The starting design is an 80-residue minibinder whose three helices lie against its target, an mRNA interferase from Fusobacterium. All structures and outcomes described here are computed predictions, not laboratory measurements.

Target sequence: MVERGDIIIINFDPVKGYEQAGKRPALVISNEKFYRIFKLAVILPITNNTKDFPFHVLLDDRTNIKGAILCEHLRTVDLEERKYNKVEKLPENLLEEVLEKVSLIFQ

Starting binder sequence: MSPRERAAAREFLRRFDAVAEPIYRRFLRLIRRYYGDGADPDRVDRRTRRAFVAEFRAASAAAWARLDRRALRRLLRFLQ

The binder's first helix runs along target residues Glu72 to Glu80, and the following loop meets target Lys51 and Phe53. The second helix covers target Pro54, Phe55, Leu104 and Ile105, while the third rests on target Ile29, Phe34, Phe38 and Phe106. This design is the first running best, and every swap is in the binder.

What is the verdict on Arg6Lys with Leu79Tyr: tighter, looser or the same binding?

Result: Looser, by prediction. In the first helix, Lys6 loses arginine's salt bridge to target Glu80. Near the binder's end, Tyr79 gives up leucine's contacts with target Ile29 and Phe106, perhaps because the ring is too bulky for that hydrophobic spot.

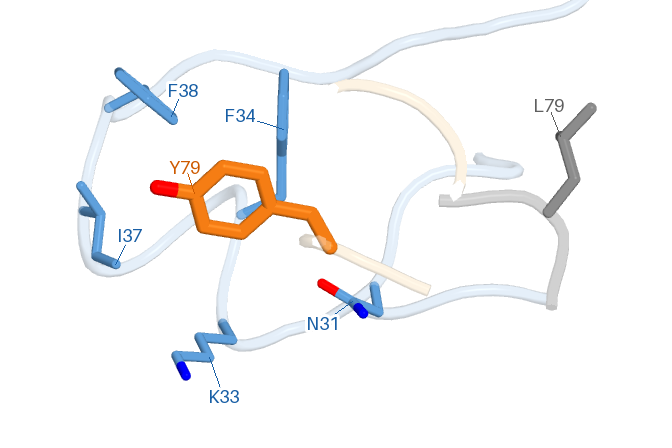
Leu79Tyr is overlaid near target Asn31 and Phe34, with the old side chain gray, the new one orange and target residues blue. These views use one predicted model apiece and draw its polar contacts as dashes; the description keeps to bonds found in a majority of the models.

How should Ala9Val with Pro41Asp rank against the running best?

Result: Below it in predicted binding. Val9 still touches target Phe38, but Asp41 loses the loop proline's contacts with target Lys51, Asp52 and Phe53. A negative charge may be unwelcome beside target Asp52. The salt bridge from binder Arg6 also disappears.

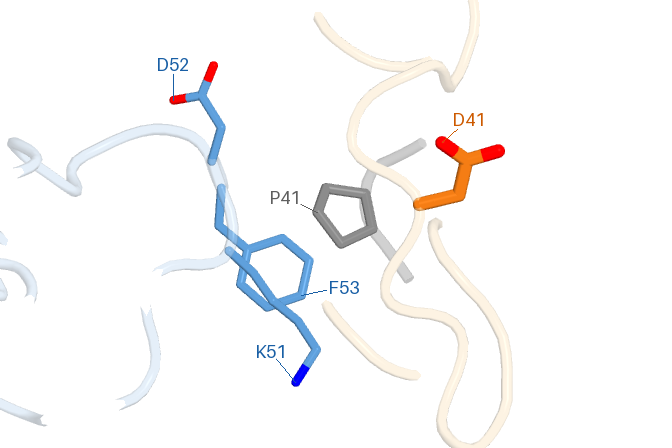
Pro41Asp is shown with target Lys51, Asp52 and Phe53.

What do Phe27Trp and Phe52Arg do to binding?

Result: They are predicted to impair it greatly. The original rings, on the first and second helices, cover target Pro54, Phe55 and Glu72. The variant cannot be placed reliably, so a poor fit for the extra bulk and charge is only an inference.

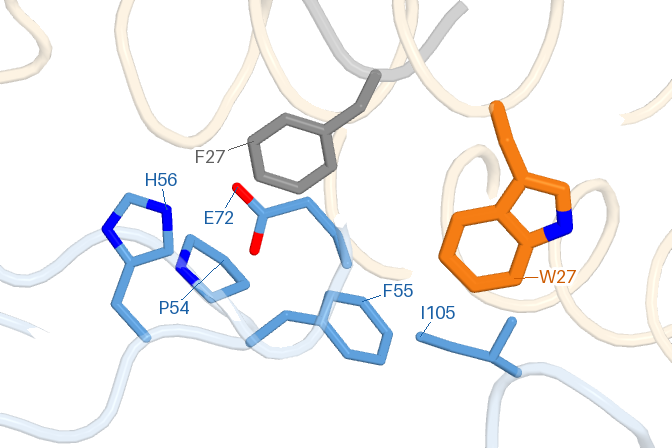
Phe27Trp is laid onto the earlier pose beside target Phe55 and Glu72.

Would you keep or drop Arg57Trp with Leu76His?

Result: Drop it; predicted binding suffers badly. Second-helix Arg57 lies against target Phe55 and hydrogen-bonds to the backbone of target Leu104, while third-helix Leu76 meets target Phe106. No trustworthy arrangement emerges after the swaps, though polar histidine plausibly suits that aromatic neighbor less.

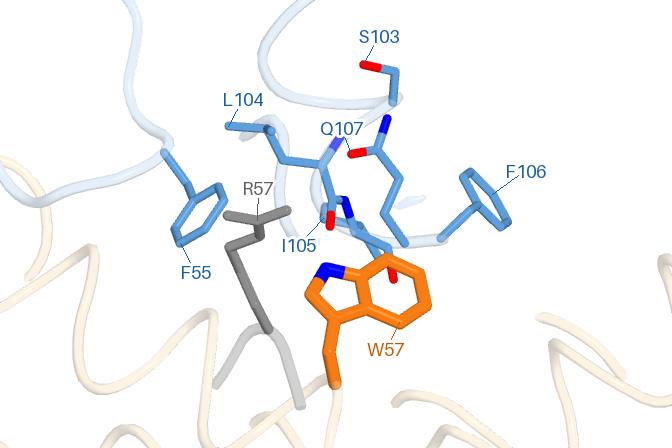
Arg57Trp is laid onto the earlier pose beside target Phe55 and Leu104.

Is binding tighter, looser or the same with Ala39Lys and Arg57Glu?

Result: Far looser, as computed. The original loop alanine touches target Lys51 and Phe53, but the variant's contacts are uncertain. Glutamate cannot donate arginine's hydrogen bond to the target backbone, which may contribute.

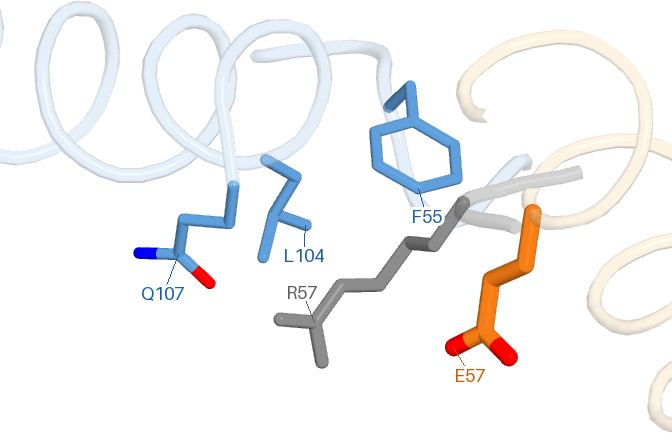
Arg57Glu appears with target Phe55, Leu104 and Gln107.

Where does Met1Phe with Arg49Glu rank against the running best?

Result: Above it in predicted binding, so both swaps carry forward. At the binder's tip, Phe1 reaches target Ile37 as well as Phe38, possibly burying more hydrophobic surface. Second-helix Glu49 stays against target Pro54 but loses the hydrogen bond to target Asp52, and binder Arg6 loses its salt bridge. Neither swap can be credited alone.

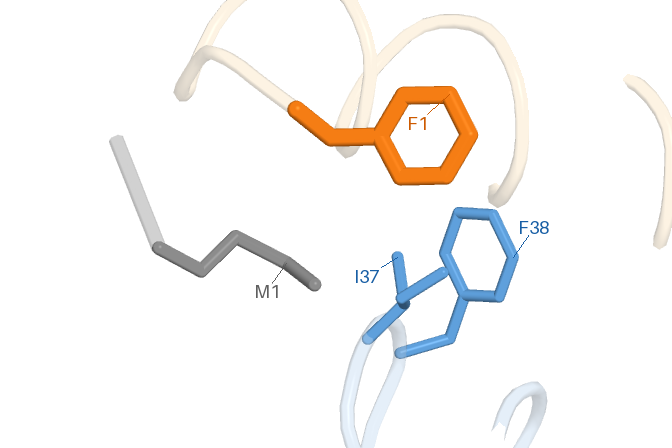
Met1Phe is overlaid beside target Ile37 and Phe38.

How do Arg57Ile and Trp64Met affect binding?

Result: They leave predicted binding about unchanged and are not adopted. Ile57 retains contact with target Phe55 but not Leu104. Farther along the second helix, Met64 keeps target Phe106 and trades target Ile105 for Gln107. Arginine's hydrogen bond therefore seems dispensable in this pairing.

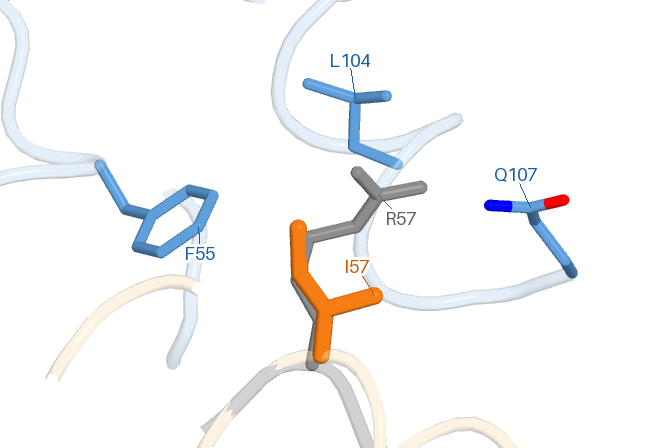
Arg57Ile is shown with target Phe55, Leu104 and Gln107.

Would you keep or drop Asp17Asn with Ala39Gly?

Result: Either way; predicted binding hardly shifts, and the running best stays. First-helix Asn17 keeps the hydrogen bond to the backbone of target Thr76 but loses the one to its side chain. Gly39 still bonds to target Lys51 through its own backbone, which requires no side chain.

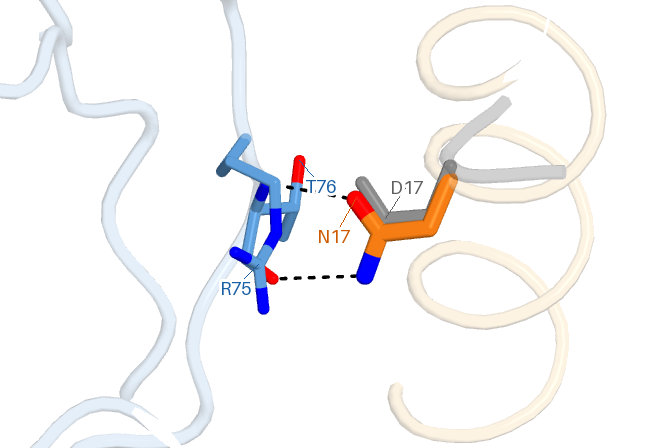
Asp17Asn appears beside target Arg75 and Thr76.

What is the verdict on Leu72Asn with Leu79Glu: tighter, looser or the same?

Result: Much looser, by prediction. These third-helix leucines touch target Phe106, Ile29, Ser30 and Val42. The variant has no dependable placement, but polar and charged groups would probably be costly to bury on this largely hydrophobic surface.

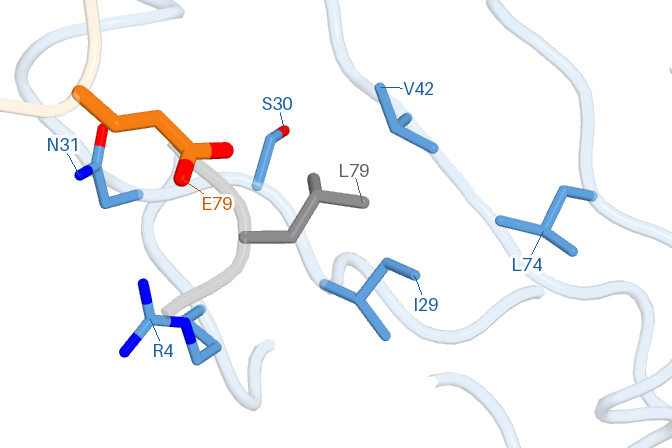
Leu79Glu is laid onto the earlier pose near target Ile29, Ser30 and Val42.

How should Arg10Tyr with Arg57Tyr rank against the running best?

Result: Far below it in modelled binding. First-helix Arg10 forms a salt bridge with target Asp78, bonds to the backbone of target Phe38 and touches target Leu40. Neutral Tyr10 sustains none of this. Tyr57 still touches target Leu104, but without the hydrogen bond or the contact with target Phe55.

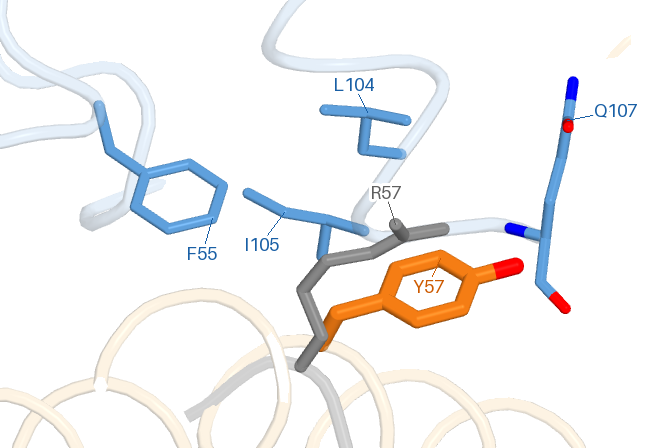
Arg57Tyr is shown with target Phe55, Leu104 and Ile105.

What do Asp17Glu and Leu76Glu do to binding?

Result: They severely impair predicted binding. Glu17 preserves the hydrogen bonds to target Thr76. Glu76 remains against target Phe106, where a charge likely fits less well than leucine. Binder Ser60 also loses its bond to target Ile105, and binder Arg57 leaves target Phe55.

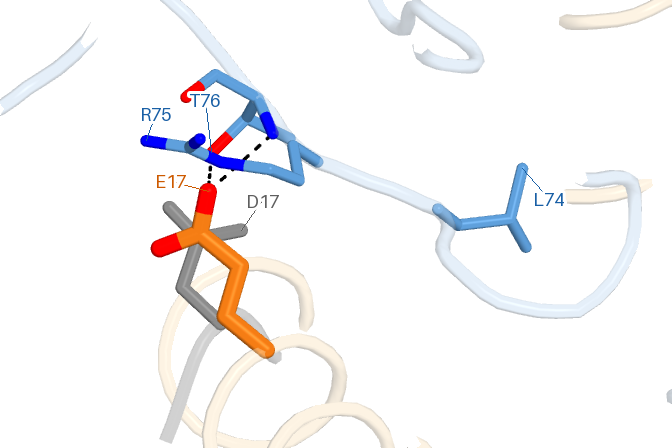
Asp17Glu appears with target Leu74, Arg75 and Thr76.

Would you keep or drop Leu79Ala with Gln80Lys?

Result: Drop it; binding is expected to suffer. Ala79 seems too short to reach target Ile29, Ser30 and Val42 as leucine does. The terminal Lys80 also loses the backbone hydrogen bond to target Arg4.

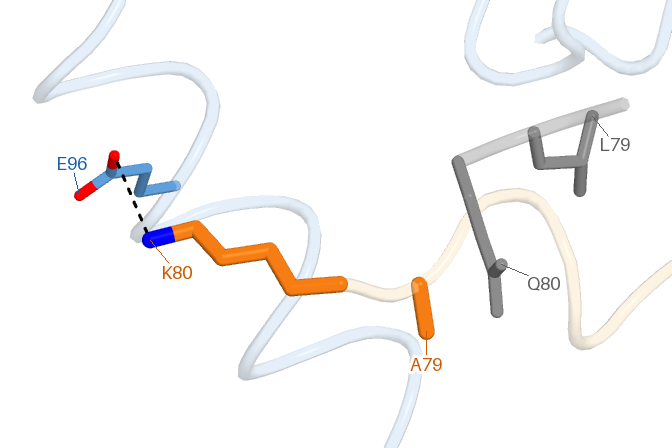
Leu79Ala and Gln80Lys are overlaid, with target Glu96 drawn.

Is binding tighter, looser or the same with Phe52Leu and Leu75Asp?

Result: Far looser, as modelled. Binder Phe52 rests on target Pro54, and third-helix Leu75 on target Phe34. Shrinking one and charging the other could weaken both hydrophobic contacts, although where the variant sits is unresolved.

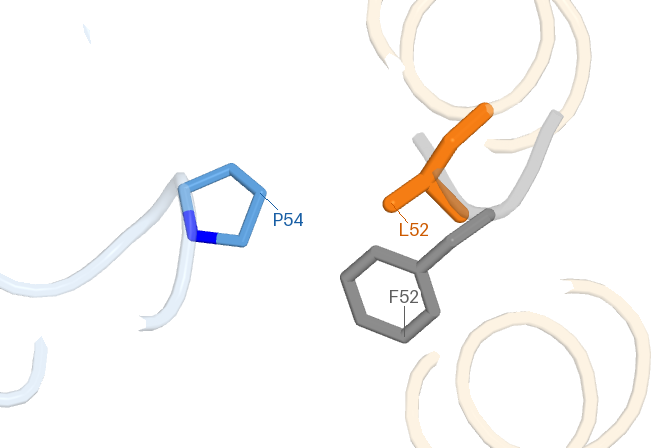
Phe52Leu is shown beside target Pro54.

Where does Asp17Gly with Tyr24Asn rank against the running best?

Result: Far below it in predicted binding. Binder Asp17 bonds to target Thr76, and binder Tyr24 lies across target Glu72 and His73. The new contacts cannot be read reliably. Both replacements shorten the reach, and glycine may also destabilize the first helix.

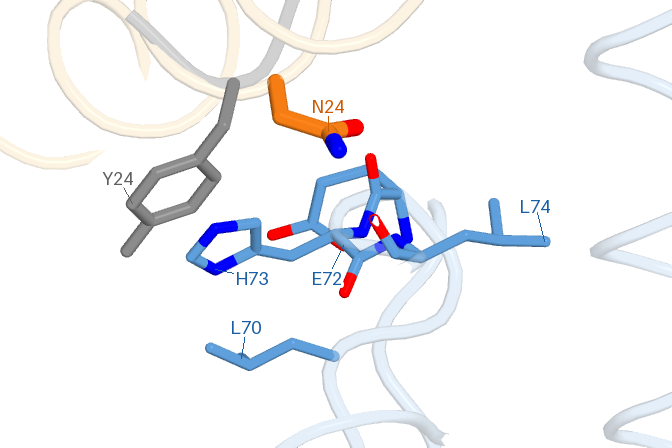
Tyr24Asn is laid onto the earlier pose near target Glu72 and His73.

How do Gly38Asp and Ala39Pro affect binding?

Result: They impair it, by prediction. Asp38 loses glycine's backbone hydrogen bond to target Lys51, while Pro39 keeps its own and adds contact with target Phe53. The loop may need a backbone shape that glycine adopts more easily.

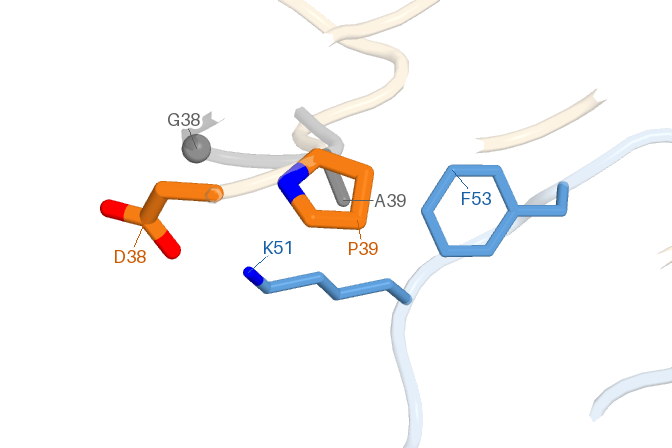
Gly38Asp and Ala39Pro appear with target Lys51 and Phe53.

Would you keep or drop Val53Phe with Phe78Ala?

Result: Keep it; predicted binding improves, and this becomes the running best. In the second helix, binder Phe53 stays on target Phe55 and trades target Pro54 for Leu104. Third-helix Ala78 gives up target Lys33, Ile37 and Phe38, yet still touches target Phe34 and bonds through its backbone to target Asn31. Binder Phe12 gains contact with target Leu40 and Thr76, so removing the ring may let the first helix settle closer, though the two swaps' effects are not separated.

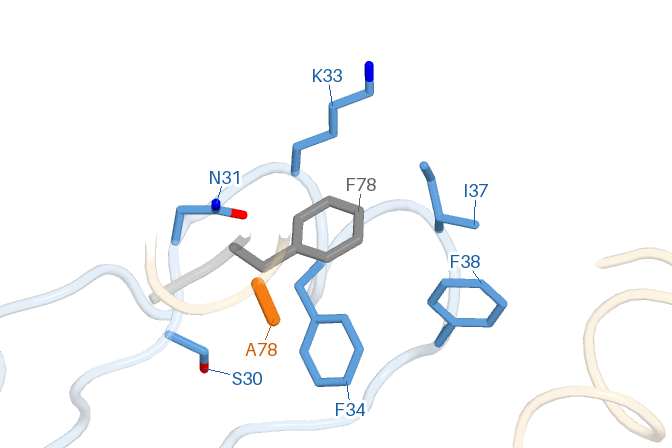
Phe78Ala is shown with target Asn31, Phe34, Ile37 and Phe38.

What is the verdict on Ser60Ala with Ala78Phe: tighter, looser or the same?

Result: Much looser, as computed. Second-helix Ala60 lacks the hydroxyl that bonds to the backbone of target Ile105. The restored Phe78 regains its broad contacts, but binder Phe12 loses target Leu40 and Thr76. Either change could be responsible.

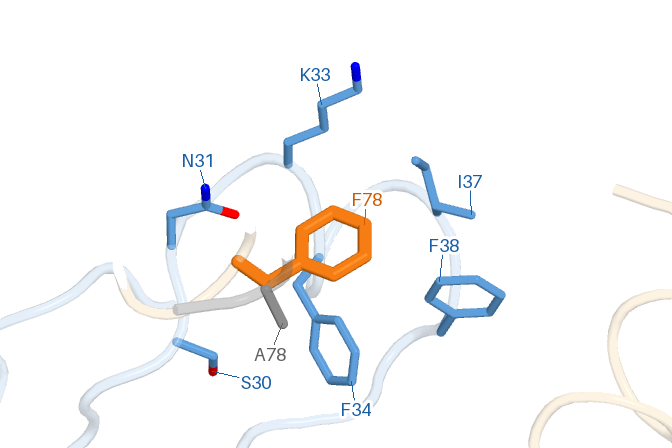
Ala78Phe appears with target Lys33, Phe34, Ile37 and Phe38.

How should Asp17Asn with Ala78Phe rank against the running best?

Result: Far below it in predicted binding. Asn17 bonds to the backbone of target Thr76, a residue that binder Asp17 now only grazes, and Phe78 adds contact with target Phe38. Yet binder Phe12 again loses target Leu40 and Thr76. Since Asp17Asn is tolerated in an earlier pairing, the ring is the likelier cause, without being proven so.

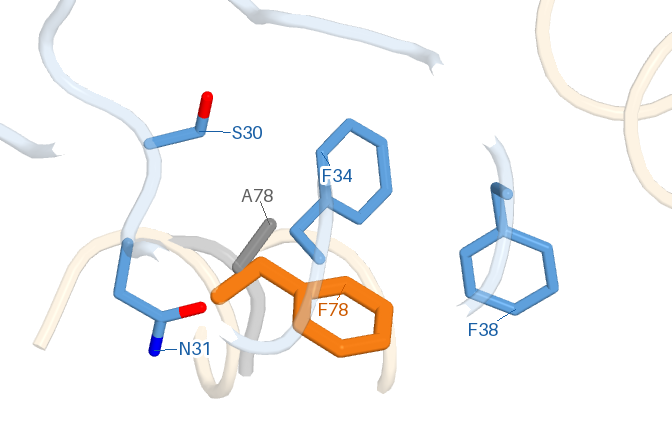
Ala78Phe is shown with target Asn31, Phe34 and Phe38.

The overall best design carries Met1Phe, Arg49Glu, Val53Phe and Phe78Ala. It is predicted to bind far better than the start, with a confidently modelled interface.

Final binder sequence: FSPRERAAAREFLRRFDAVAEPIYRRFLRLIRRYYGDGADPDRVDRRTERAFFAEFRAASAAAWARLDRRALRRLLRALQ

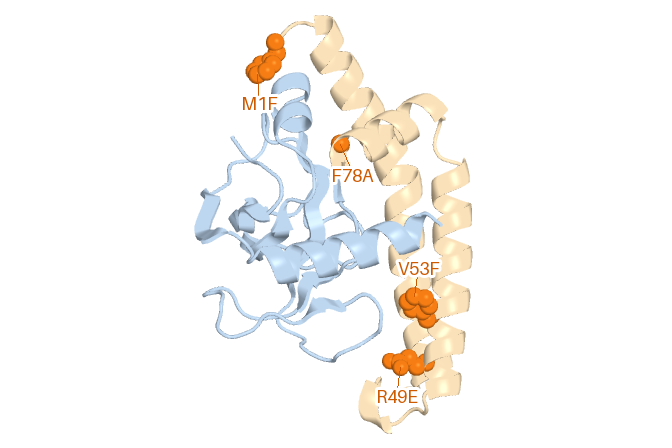
The final complex shows the target in pale blue and the binder in pale orange, with side chains that differ from the start as orange spheres.

What does this target want from a binder?

The predictions favor hydrophobic coverage supported by backbone hydrogen bonds. Aromatic binder residues 52, 53 and 56 cover target Pro54 and Phe55, binder Phe12 and Phe16 meet the region around target Thr76, and binder Trp64, Leu75 and Leu79 surround target Phe106. Hydrogen bonds link binder Ser60 to target Ile105, the loop at binder Gly38 to target Lys51, and the binder's tail to target Asn31.

Within the binder, the predictions also favor Phe1 together with Glu49, and a small residue at 78 together with Phe53. They disfavor variants with acidic residues at 41, 75, 76 or 79, tyrosine or alanine at 79, aromatic or acidic residues at 57, or replacements for Arg10, Tyr24, Phe27 or Phe52. Because the swaps come in pairs, each single-position preference remains an inference.